# Tuning an antibody Fv against an HMA domain

The starting design is an antibody Fv whose heavy and light chains both rest on the target, an HMA domain-containing protein from Verrucomicrobiaceae. Every structure and binding outcome here is computed rather than measured.

Target: MIPGWYRLFLLLLGTLLLQACRSGPTEPEIPYPTGAQVLQADGMRCDRCERDIEATLMRLEGVEWTRAERELGQVAYTGTVRKEDVVIAIRELGYEVTE

Starting design: VH: EVQLLESGGGLVQPGGSLRLSCAASGFTISSNPMSWVRQAPGKGLEWVSAISRYAGIAYYADSVKGRFTISRDNSKNTLYLQMNSLRAEDTAVYYCVKGPIYPGSDTFEYSESWGRGTTVTVSS VL: QSVLTQPPSVSEAPGQRVTIACSGSSSNIEANDISWYQQLPGKAPTLLIYYDDERPSGVSDRFSGSKSGTSASLAISGLQSEDEADYYCAAYFVVYFSSVFGGGTKVTVL

In silico complex, binder last:
């Protein structure tokens, strides 16, 4: 039997290798607000991932707006929050931040 | 093999204090969210407190906030629960819990482990 | 956080199927991942289901989870005497690393 983590790993790997299956987006689904900072984050595979990142970042002091876009590998935010605190919060959830 | 061994429970009077310990082996405690869950005699499960893995931020149930403090000592690979101002309703078995960690970029498998528990009795 | 509601007990004959409901709200069940735990008498709880319907390695496929709206359900098929235990649903709130548990359901095998 294939473990659940391996099944997820294979799906992620297959998605990256089968680029011809989808025309990937090059732009966010909605325009980001002026002054938004954008991070690259790995490991987002479903709506659950985006929901969790957005909810987690919205609880940080100083975050005014946030959006996680798994198809772009992007996490965007605005506000007075320090980048370091945003990066740590994303990593707490098990995702990698790559700049 | 992951093991979690709780200790420090006992009988204490209302208003007293106890410090629970959870010795961890088979994993690094500071790389995992850790929590305490309790179960009063004949009752269900109640989450008590958690500490996040990297930032070490502590969270508490309203019923214990201001009285209990979760902490960890990474050099001893041990989680603690300092319980002050104890009340009769704090009587329970206290479980140390590793996780949950869901599959993501830094793990391949769902991970959650429970200790055997340590008993706290608060009685006048 | 809202209490998750479970029936206090369910009973069924060996070999039959039993279903345990877990009722809540949009803010606890619908918005979050639901887990199920088995607690055998005198033992610590053990995980049966995570992510609403996923089984960890080593958990029998006689156990299945589902979620619809504000209700989650655990089903046990092929009921066996060793399934006599208390069963808890839980909603995991990732923002606070916290869980809200249902009140528990005692399963009796007749």
């Amino acid at each position: 039997m294939i473990p659940g983590w391996y099944r997820l790993f294979l799906l992620l790997l297959g998605t990256l290798l089968l680029q011809a299956c989808r025309s990937g987006p090059t732009e966010p689904e909605i325009p980001y607000p002026t002054g938004a900072q954008v991070l690259q984050a790995d490991g987002m595979r479903c709506d659950r991932c985006e929901r969790d990142i957005e909810a987690t970042l919205m609880r940080l002091e100083g975050v005014e707006w946030t959006r996680a876009e798994r198809e772009l590998g992007q996490v965007a935010y605005t506000g007075t929050v320090r980048k370091e605190d945003v990066v740590i919060a994303i990593r707490e959830l098990g995702y990698e931040v790559t700049e | 093999e992951v093991q979690l061994l709780e200790s420090g429970g006992g009988l204490v009077q209302p208003g007293g204090s106890l410090r629970l310990s959870c010795a961890a082996s088979g994993f690094t405690i500071s790389s995992n969210p850790m929590s305490w869950v309790r179960q009063a005699p004949g009752k269900g499960l109640e989450w008590v407190s958690a500490i996040s893995r990297y930032a070490g931020i502590a969270y508490y149930a309203d019923s214990v906030k201001g009285r209990f403090t979760i902490s960890r000592d990474n050099s001893k690979n041990t989680l603690y629960l300092q319980m002050n101002s104890l009340r009769a309703e704090d009587t329970a078995v206290y479980y140390c819990v590793k996780g949950p960690i869901y599959p993501g970029s830094d793990t391949f498998e769902y991970s959650e482990s429970w200790g055997r528990g340590t008993t706290v009795t608060v009685s006048s | 956080q809202s209490v998750l509601t479970q029936p206090p007990s369910v009973s069924e004959a060996p070999g039959q199927r039993v279903t345990i409901a877990c009722s809540g709200s949009s803010s606890n069940i619908e918005a979050n991942d639901i887990s199920w735990y088995q607690q055998l008498p005198g033992k610590a709880p053990t995980l049966l289901i995570y992510y609403d319907d996923e089984r960890p390695s080593g958990v029998s496929d006689r156990f299945s989870g589902s979620k619809s709206g504000t209700s989650a359900s655990l089903a046990i098929s092929g009921l066996q005497s060793e399934d006599e235990a208390d069963y808890y649903c839980a909603a995991y709130f990732v923002v606070y690393f916290s869980s809200v548990f249902g009140g528990g359901t005692k399963v009796t095998v007749l």

Binder residues carry H: or L: for the heavy or light chain, and target residues have no prefix. Numbering runs sequentially along each chain and follows no antibody scheme.

CDR-H2 surrounds the helical residue E92 with hydrogen bonds from H:S52 through H:A55, while CDR-H3 reaches the loop residues R45 and G94. In the light chain, L:D33 forms salt bridges with R48 and R51, L:V94 rests against D52, and L:V95 lies over A55 and R59. Each trial alters the best design so far, the incumbent.

## 1. H:S52R

Should H:S52R be made, recognition of the target is predicted to deteriorate. The serine hydrogen-bonds to E92, and with arginine the complex cannot be placed reliably. Although its charge complements glutamate, arginine is probably too long for this spot. The starting design remains the incumbent.

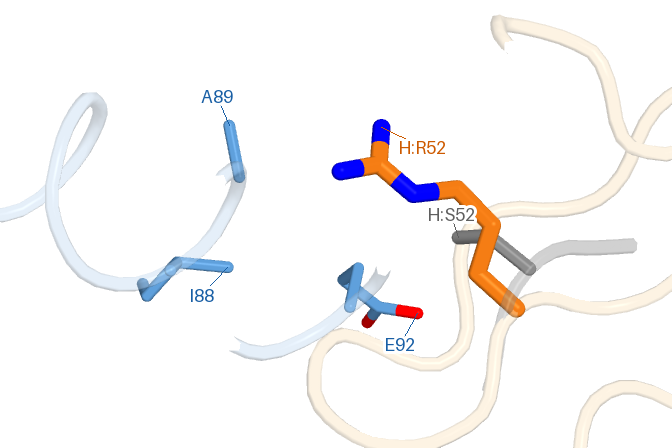
H:S52R near I88, A89 and E92, with the old side chain gray, the new one orange and target residues blue. Here and below, any dashes link polar atoms that lie close in one sampled model; the description keeps to bonds found in a majority of the models.

## 2. H:E109S

The way I read the prediction, H:E109S is a non-event for binding. Neither side chain at this CDR-H3 position keeps in touch with the target. The H:G104 backbone gains a hydrogen bond to R45 without evident benefit, and the mutation is dropped.

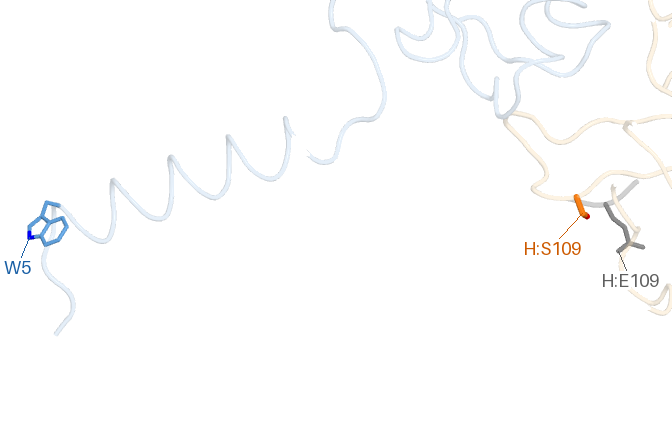
H:E109S, shown with W5.

## 3. H:Y54W

In our computational screen, H:Y54W is predicted to weaken binding. The CDR-H2 tyrosine lies against R91 and E92, and its backbone bonds to E92. Tryptophan leaves the binding arrangement uncertain, perhaps because its larger rings crowd the loop. Tyrosine stays.

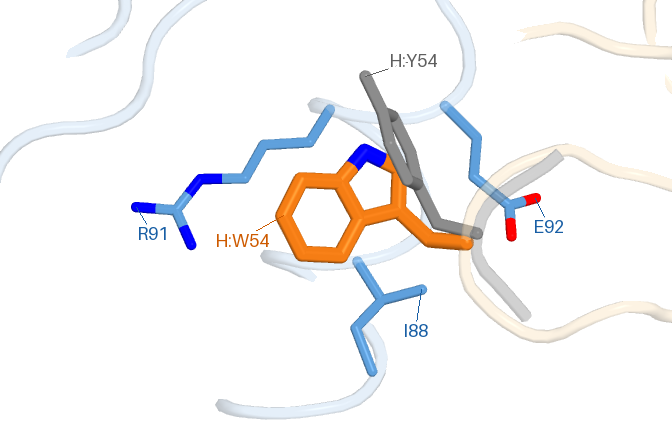
H:Y54W with I88, R91 and E92.

## 4. L:N32L

For predicted binding, L:N32L is neutral. Neither the polar amide nor the hydrophobic leucine steadily engages the target from this CDR-L1 position, so the incumbent stands.

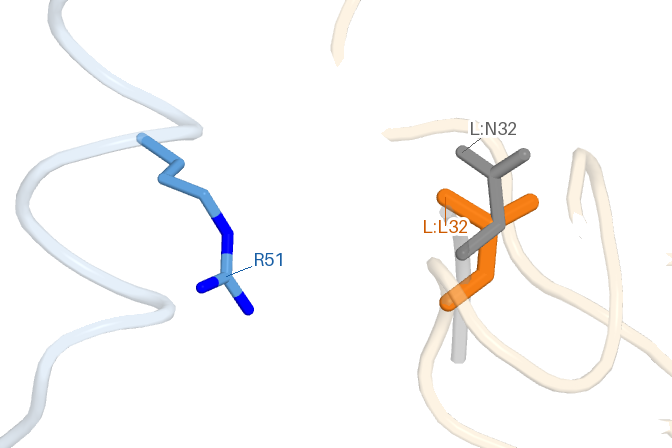
L:N32L, shown with R51.

## 5. H:Y102P

Should H:Y102P be made, recognition is expected to improve. The CDR-H3 tyrosine has no lasting contact, whereas proline grazes L93 and Y95, and the H:G104 backbone gains a bond to R45. That bond brings no benefit in trial 2, so the likelier cause is proline restricting the loop to a useful shape. This design becomes the incumbent.

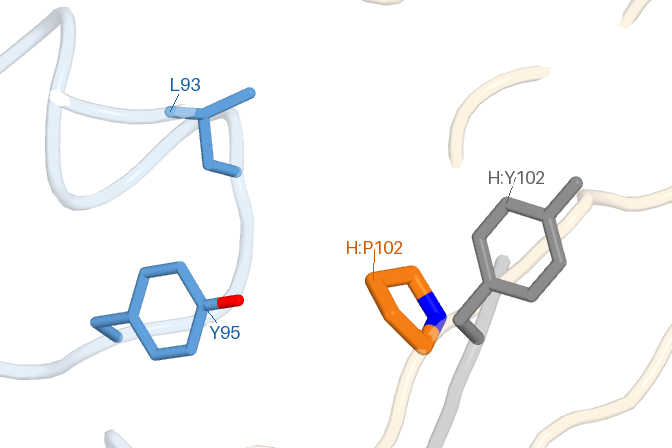
H:Y102P with L93 and Y95.

## 6. H:R53V

As I see it, H:R53V makes little difference to modelled binding. Valine keeps this CDR-H2 position's backbone bond to E92 but gives up arginine's packing there and its bonds to the E92 and L93 backbones.

Elsewhere, H:P102 and H:G104 engage L93 and L:A31 bonds to R51, while CDR-H3 loses bonds to R45, G94 and E96. The gains and losses may cancel, and arginine is retained.

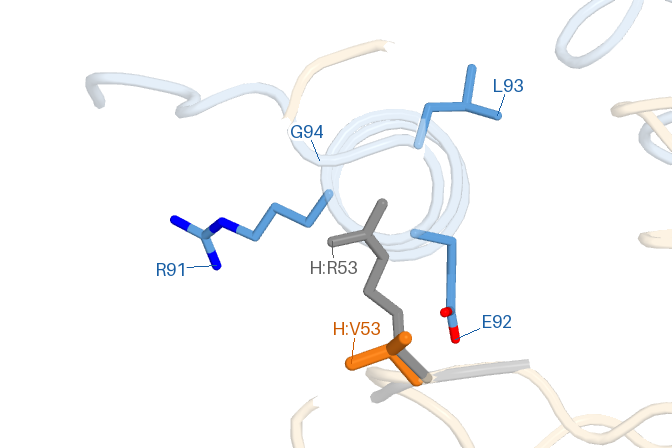
H:R53V with R91, E92, L93 and G94.

## 7. L:D52E

Our screen predicts that L:D52E leaves binding about unchanged. Both acids form a salt bridge from CDR-L2 to R48, whose flexible side chain presumably accommodates the extra length. The incumbent keeps aspartate.

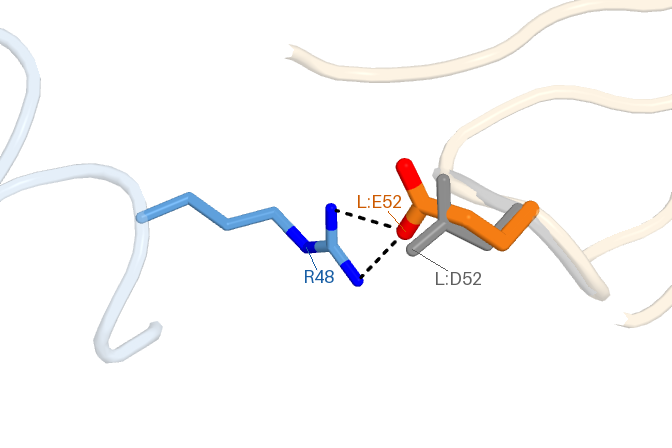
L:D52E beside R48, with the old binder superimposed on the new pose.

## 8. L:V95N

For binding to the target, L:V95N is predicted to be severely detrimental. The CDR-L3 valine covers A55 and R59, and asparagine yields no dependable model of the complex. A polar amide may be a poor partner for alanine's methyl group and arginine's hydrocarbon stem. The mutation is discarded.

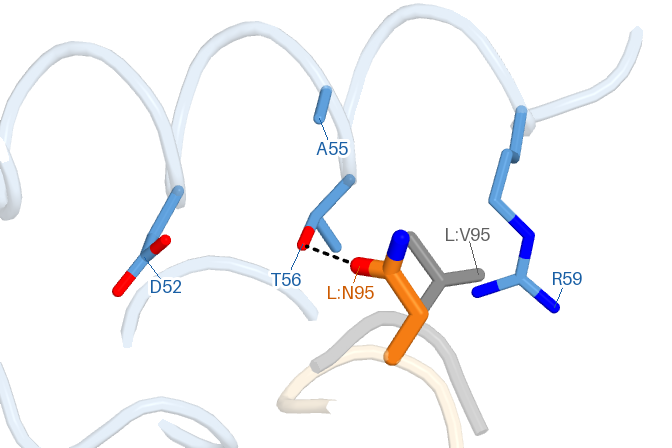
L:V95N with D52, A55, T56 and R59.

## 9. H:S52R and H:A55G

Should H:S52R and H:A55G be made together, predicted recognition deteriorates sharply. Both original residues hydrogen-bond to E92, and the double mutant has no trustworthy placement. Glycine fails to rescue the arginine and may loosen CDR-H2, though it is not tested alone. Neither is kept.

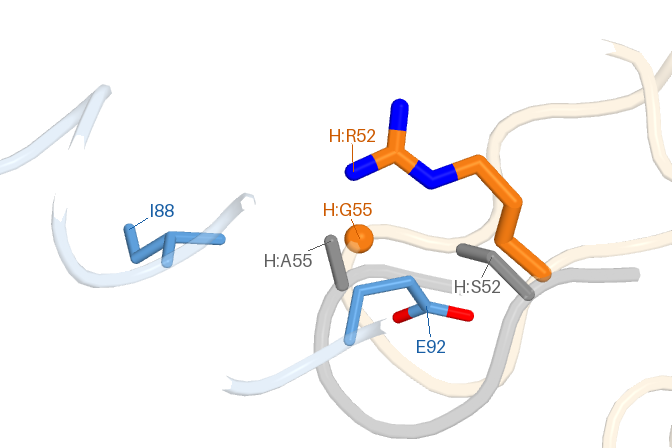
H:S52R and H:A55G with I88 and E92.

## 10. H:G104P and L:V95A

The way I see it, pairing H:G104P with L:V95A is a gain for predicted binding. Glycine's backbone bond to R45 gives way to a glancing contact from proline. Alanine trades valine's packing against A55 and R59 for a backbone bond to R59, and H:Y59 settles against that arginine. Meanwhile H:S105 loses bonds to G94 and E96, and H:F108 leaves R45.

A stiffer CDR-H3 or a closer fit at R59 could outweigh these losses, but neither mutation can be credited alone. Both enter the incumbent.

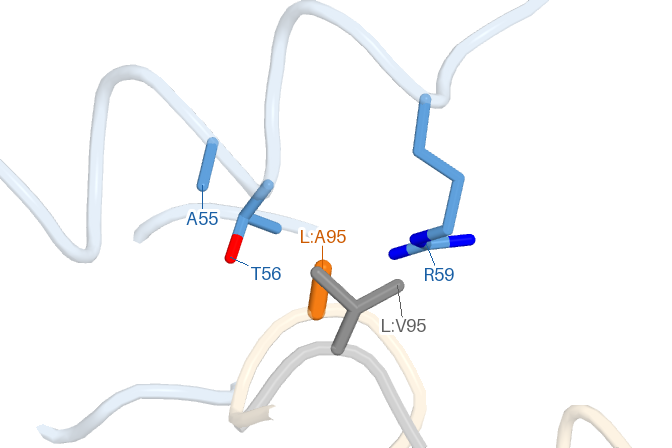
L:V95A with A55, T56 and R59.

## 11. L:V94L

In our screen, L:V94L is predicted to weaken binding greatly. Leucine keeps this CDR-L3 position's contact with D52 and also reaches L93. However, H:Y59 loses its hydrogen bond and packing with R59, and L:D33 no longer lies against R48. The longer side chain seems to buy one contact by displacing others, so valine stays.

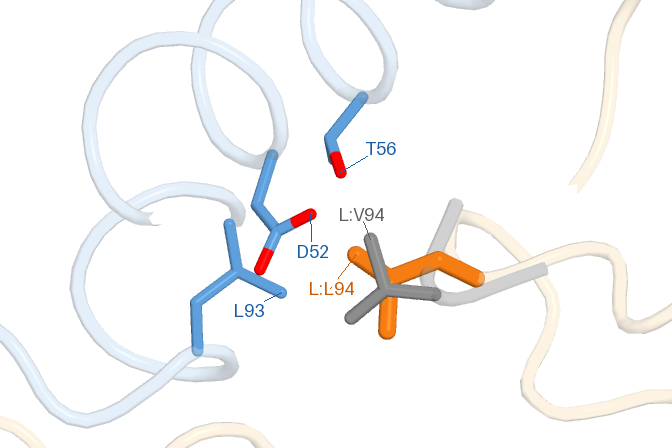
L:V94L with D52, T56 and L93.

## 12. H:Y54L

For computed binding, H:Y54L is beneficial. Leucine preserves tyrosine's packing against R91 and E92 and its backbone bond to E92, while L:F97 now meets L93. Taken with trial 3, this suggests that a compact hydrophobic group fits here better than a large aromatic one. Leucine is carried forward.

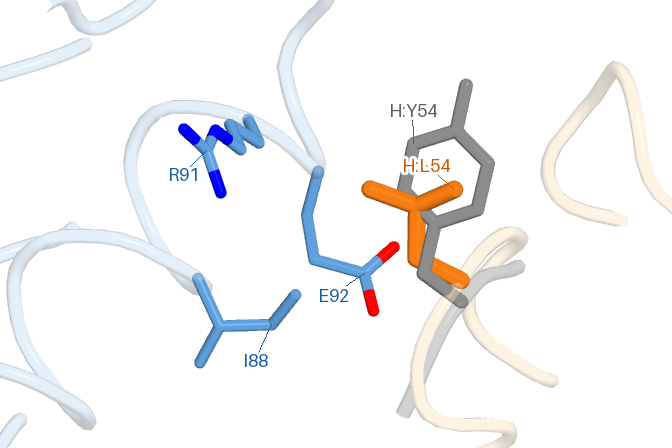
H:Y54L with I88, R91 and E92.

## 13. H:S52N and L:A31S

Should H:S52N and L:A31S be made, recognition is expected to deteriorate. Asparagine touches E92 but lacks serine's hydrogen bond, while CDR-L1 position L:31 only brushes R51 either way. L:F97 shifts from L93 to E92, and L:A95 gains packing against R59. The missing bond is a plausible cause, consistent with trial 1, but the pair does not isolate it. Both are dropped.

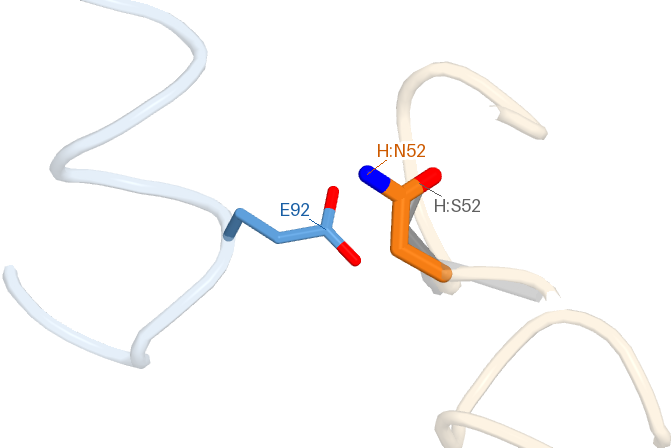
H:S52N beside E92.

## 14. H:P103N

As I read it, H:P103N is a gain for modelled binding. The CDR-H3 proline merely skims G43. Asparagine makes a backbone-to-backbone hydrogen bond with L93, bonds to the G94 backbone, and lies against G94 and Y95. Proline has no backbone NH, so restoring that donor may be what helps. The incumbent takes asparagine.

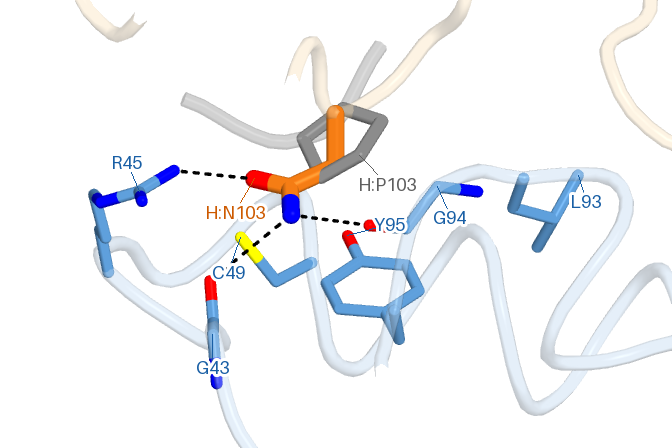
H:P103N with G43, R45, C49, L93, G94 and Y95.

## 15. H:N103M

Our screen predicts that H:N103M strengthens binding. Methionine loses the side-chain bond to G94 but keeps the backbone bond with L93, and covers G43 as well as G94 and Y95. Nearby, H:P104 gains a backbone bond to R45 and contact with C49, and H:D106 forms a salt bridge with R45. The amide is evidently dispensable, and a flexible nonpolar chain may fill this space better. Methionine is adopted.

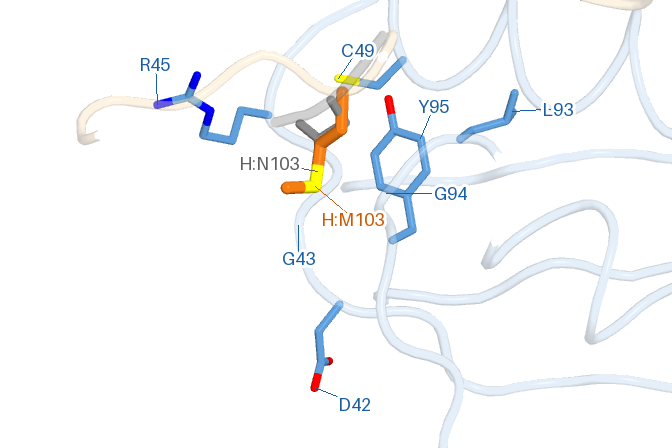
H:N103M with G43, R45, C49, L93, G94 and Y95.

## 16. H:G56D and H:D106E

For predicted binding, combining H:G56D and H:D106E is strongly detrimental. Position H:56 in CDR-H2 still only grazes E92, but now brings a like charge near it. H:E106 fails to keep aspartate's salt bridge with R45, H:M103 leaves G43, and H:P104 loses its bond to R45. Repulsion, the longer acid or both could be responsible. The incumbent stands.

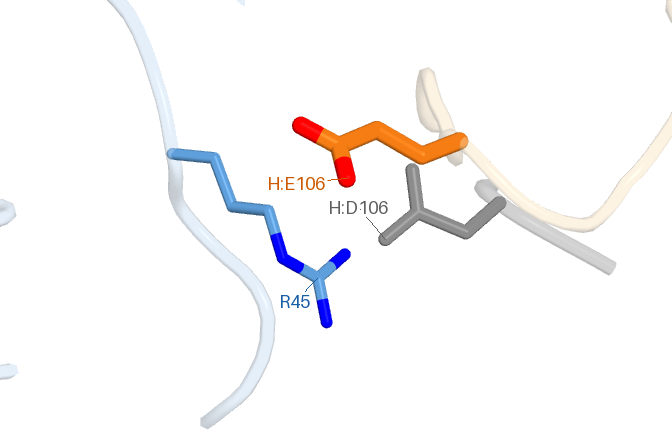
H:D106E, shown with R45.

## The resulting design

The best design comes from trial 15 and carries H:Y54L, H:Y102P, H:P103M, H:G104P and L:V95A. It is predicted to bind far better than the start, and its interface is modelled with confidence.

Final design: VH: EVQLLESGGGLVQPGGSLRLSCAASGFTISSNPMSWVRQAPGKGLEWVSAISRLAGIAYYADSVKGRFTISRDNSKNTLYLQMNSLRAEDTAVYYCVKGPIPMPSDTFEYSESWGRGTTVTVSS VL: QSVLTQPPSVSEAPGQRVTIACSGSSSNIEANDISWYQQLPGKAPTLLIYYDDERPSGVSDRFSGSKSGTSASLAISGLQSEDEADYYCAAYFVAYFSSVFGGGTKVTVL

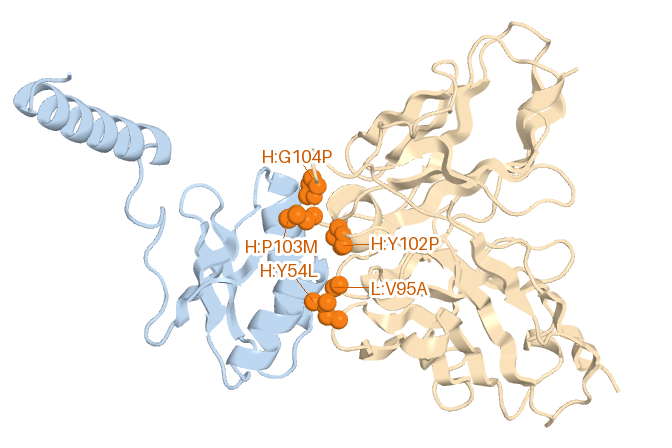
The final complex, with the target pale blue, the binder pale orange and side chains that differ from the start as orange spheres.

## What this target wants

The predictions favor a CDR-H2 that holds E92 through backbone bonds and the small hydroxyl side chain of H:S52, with a compact hydrophobe at H:54. In CDR-H3 they favor methionine at H:103, spanning G43, G94 and Y95 between two prolines, and they keep aspartate at H:106 to meet R45.

In the light chain, the favored design sets the acidic L:D33 against R48 and R51, the aromatic L:F97 against L93, and small nonpolar residues at L:94 and L:95. Support for L:A95 and H:P104 comes only as a pair.

The predictions argue against larger residues at H:52, tryptophan at H:54, leucine at L:94, asparagine at L:95, and an acid at H:56 combined with a longer one at H:106.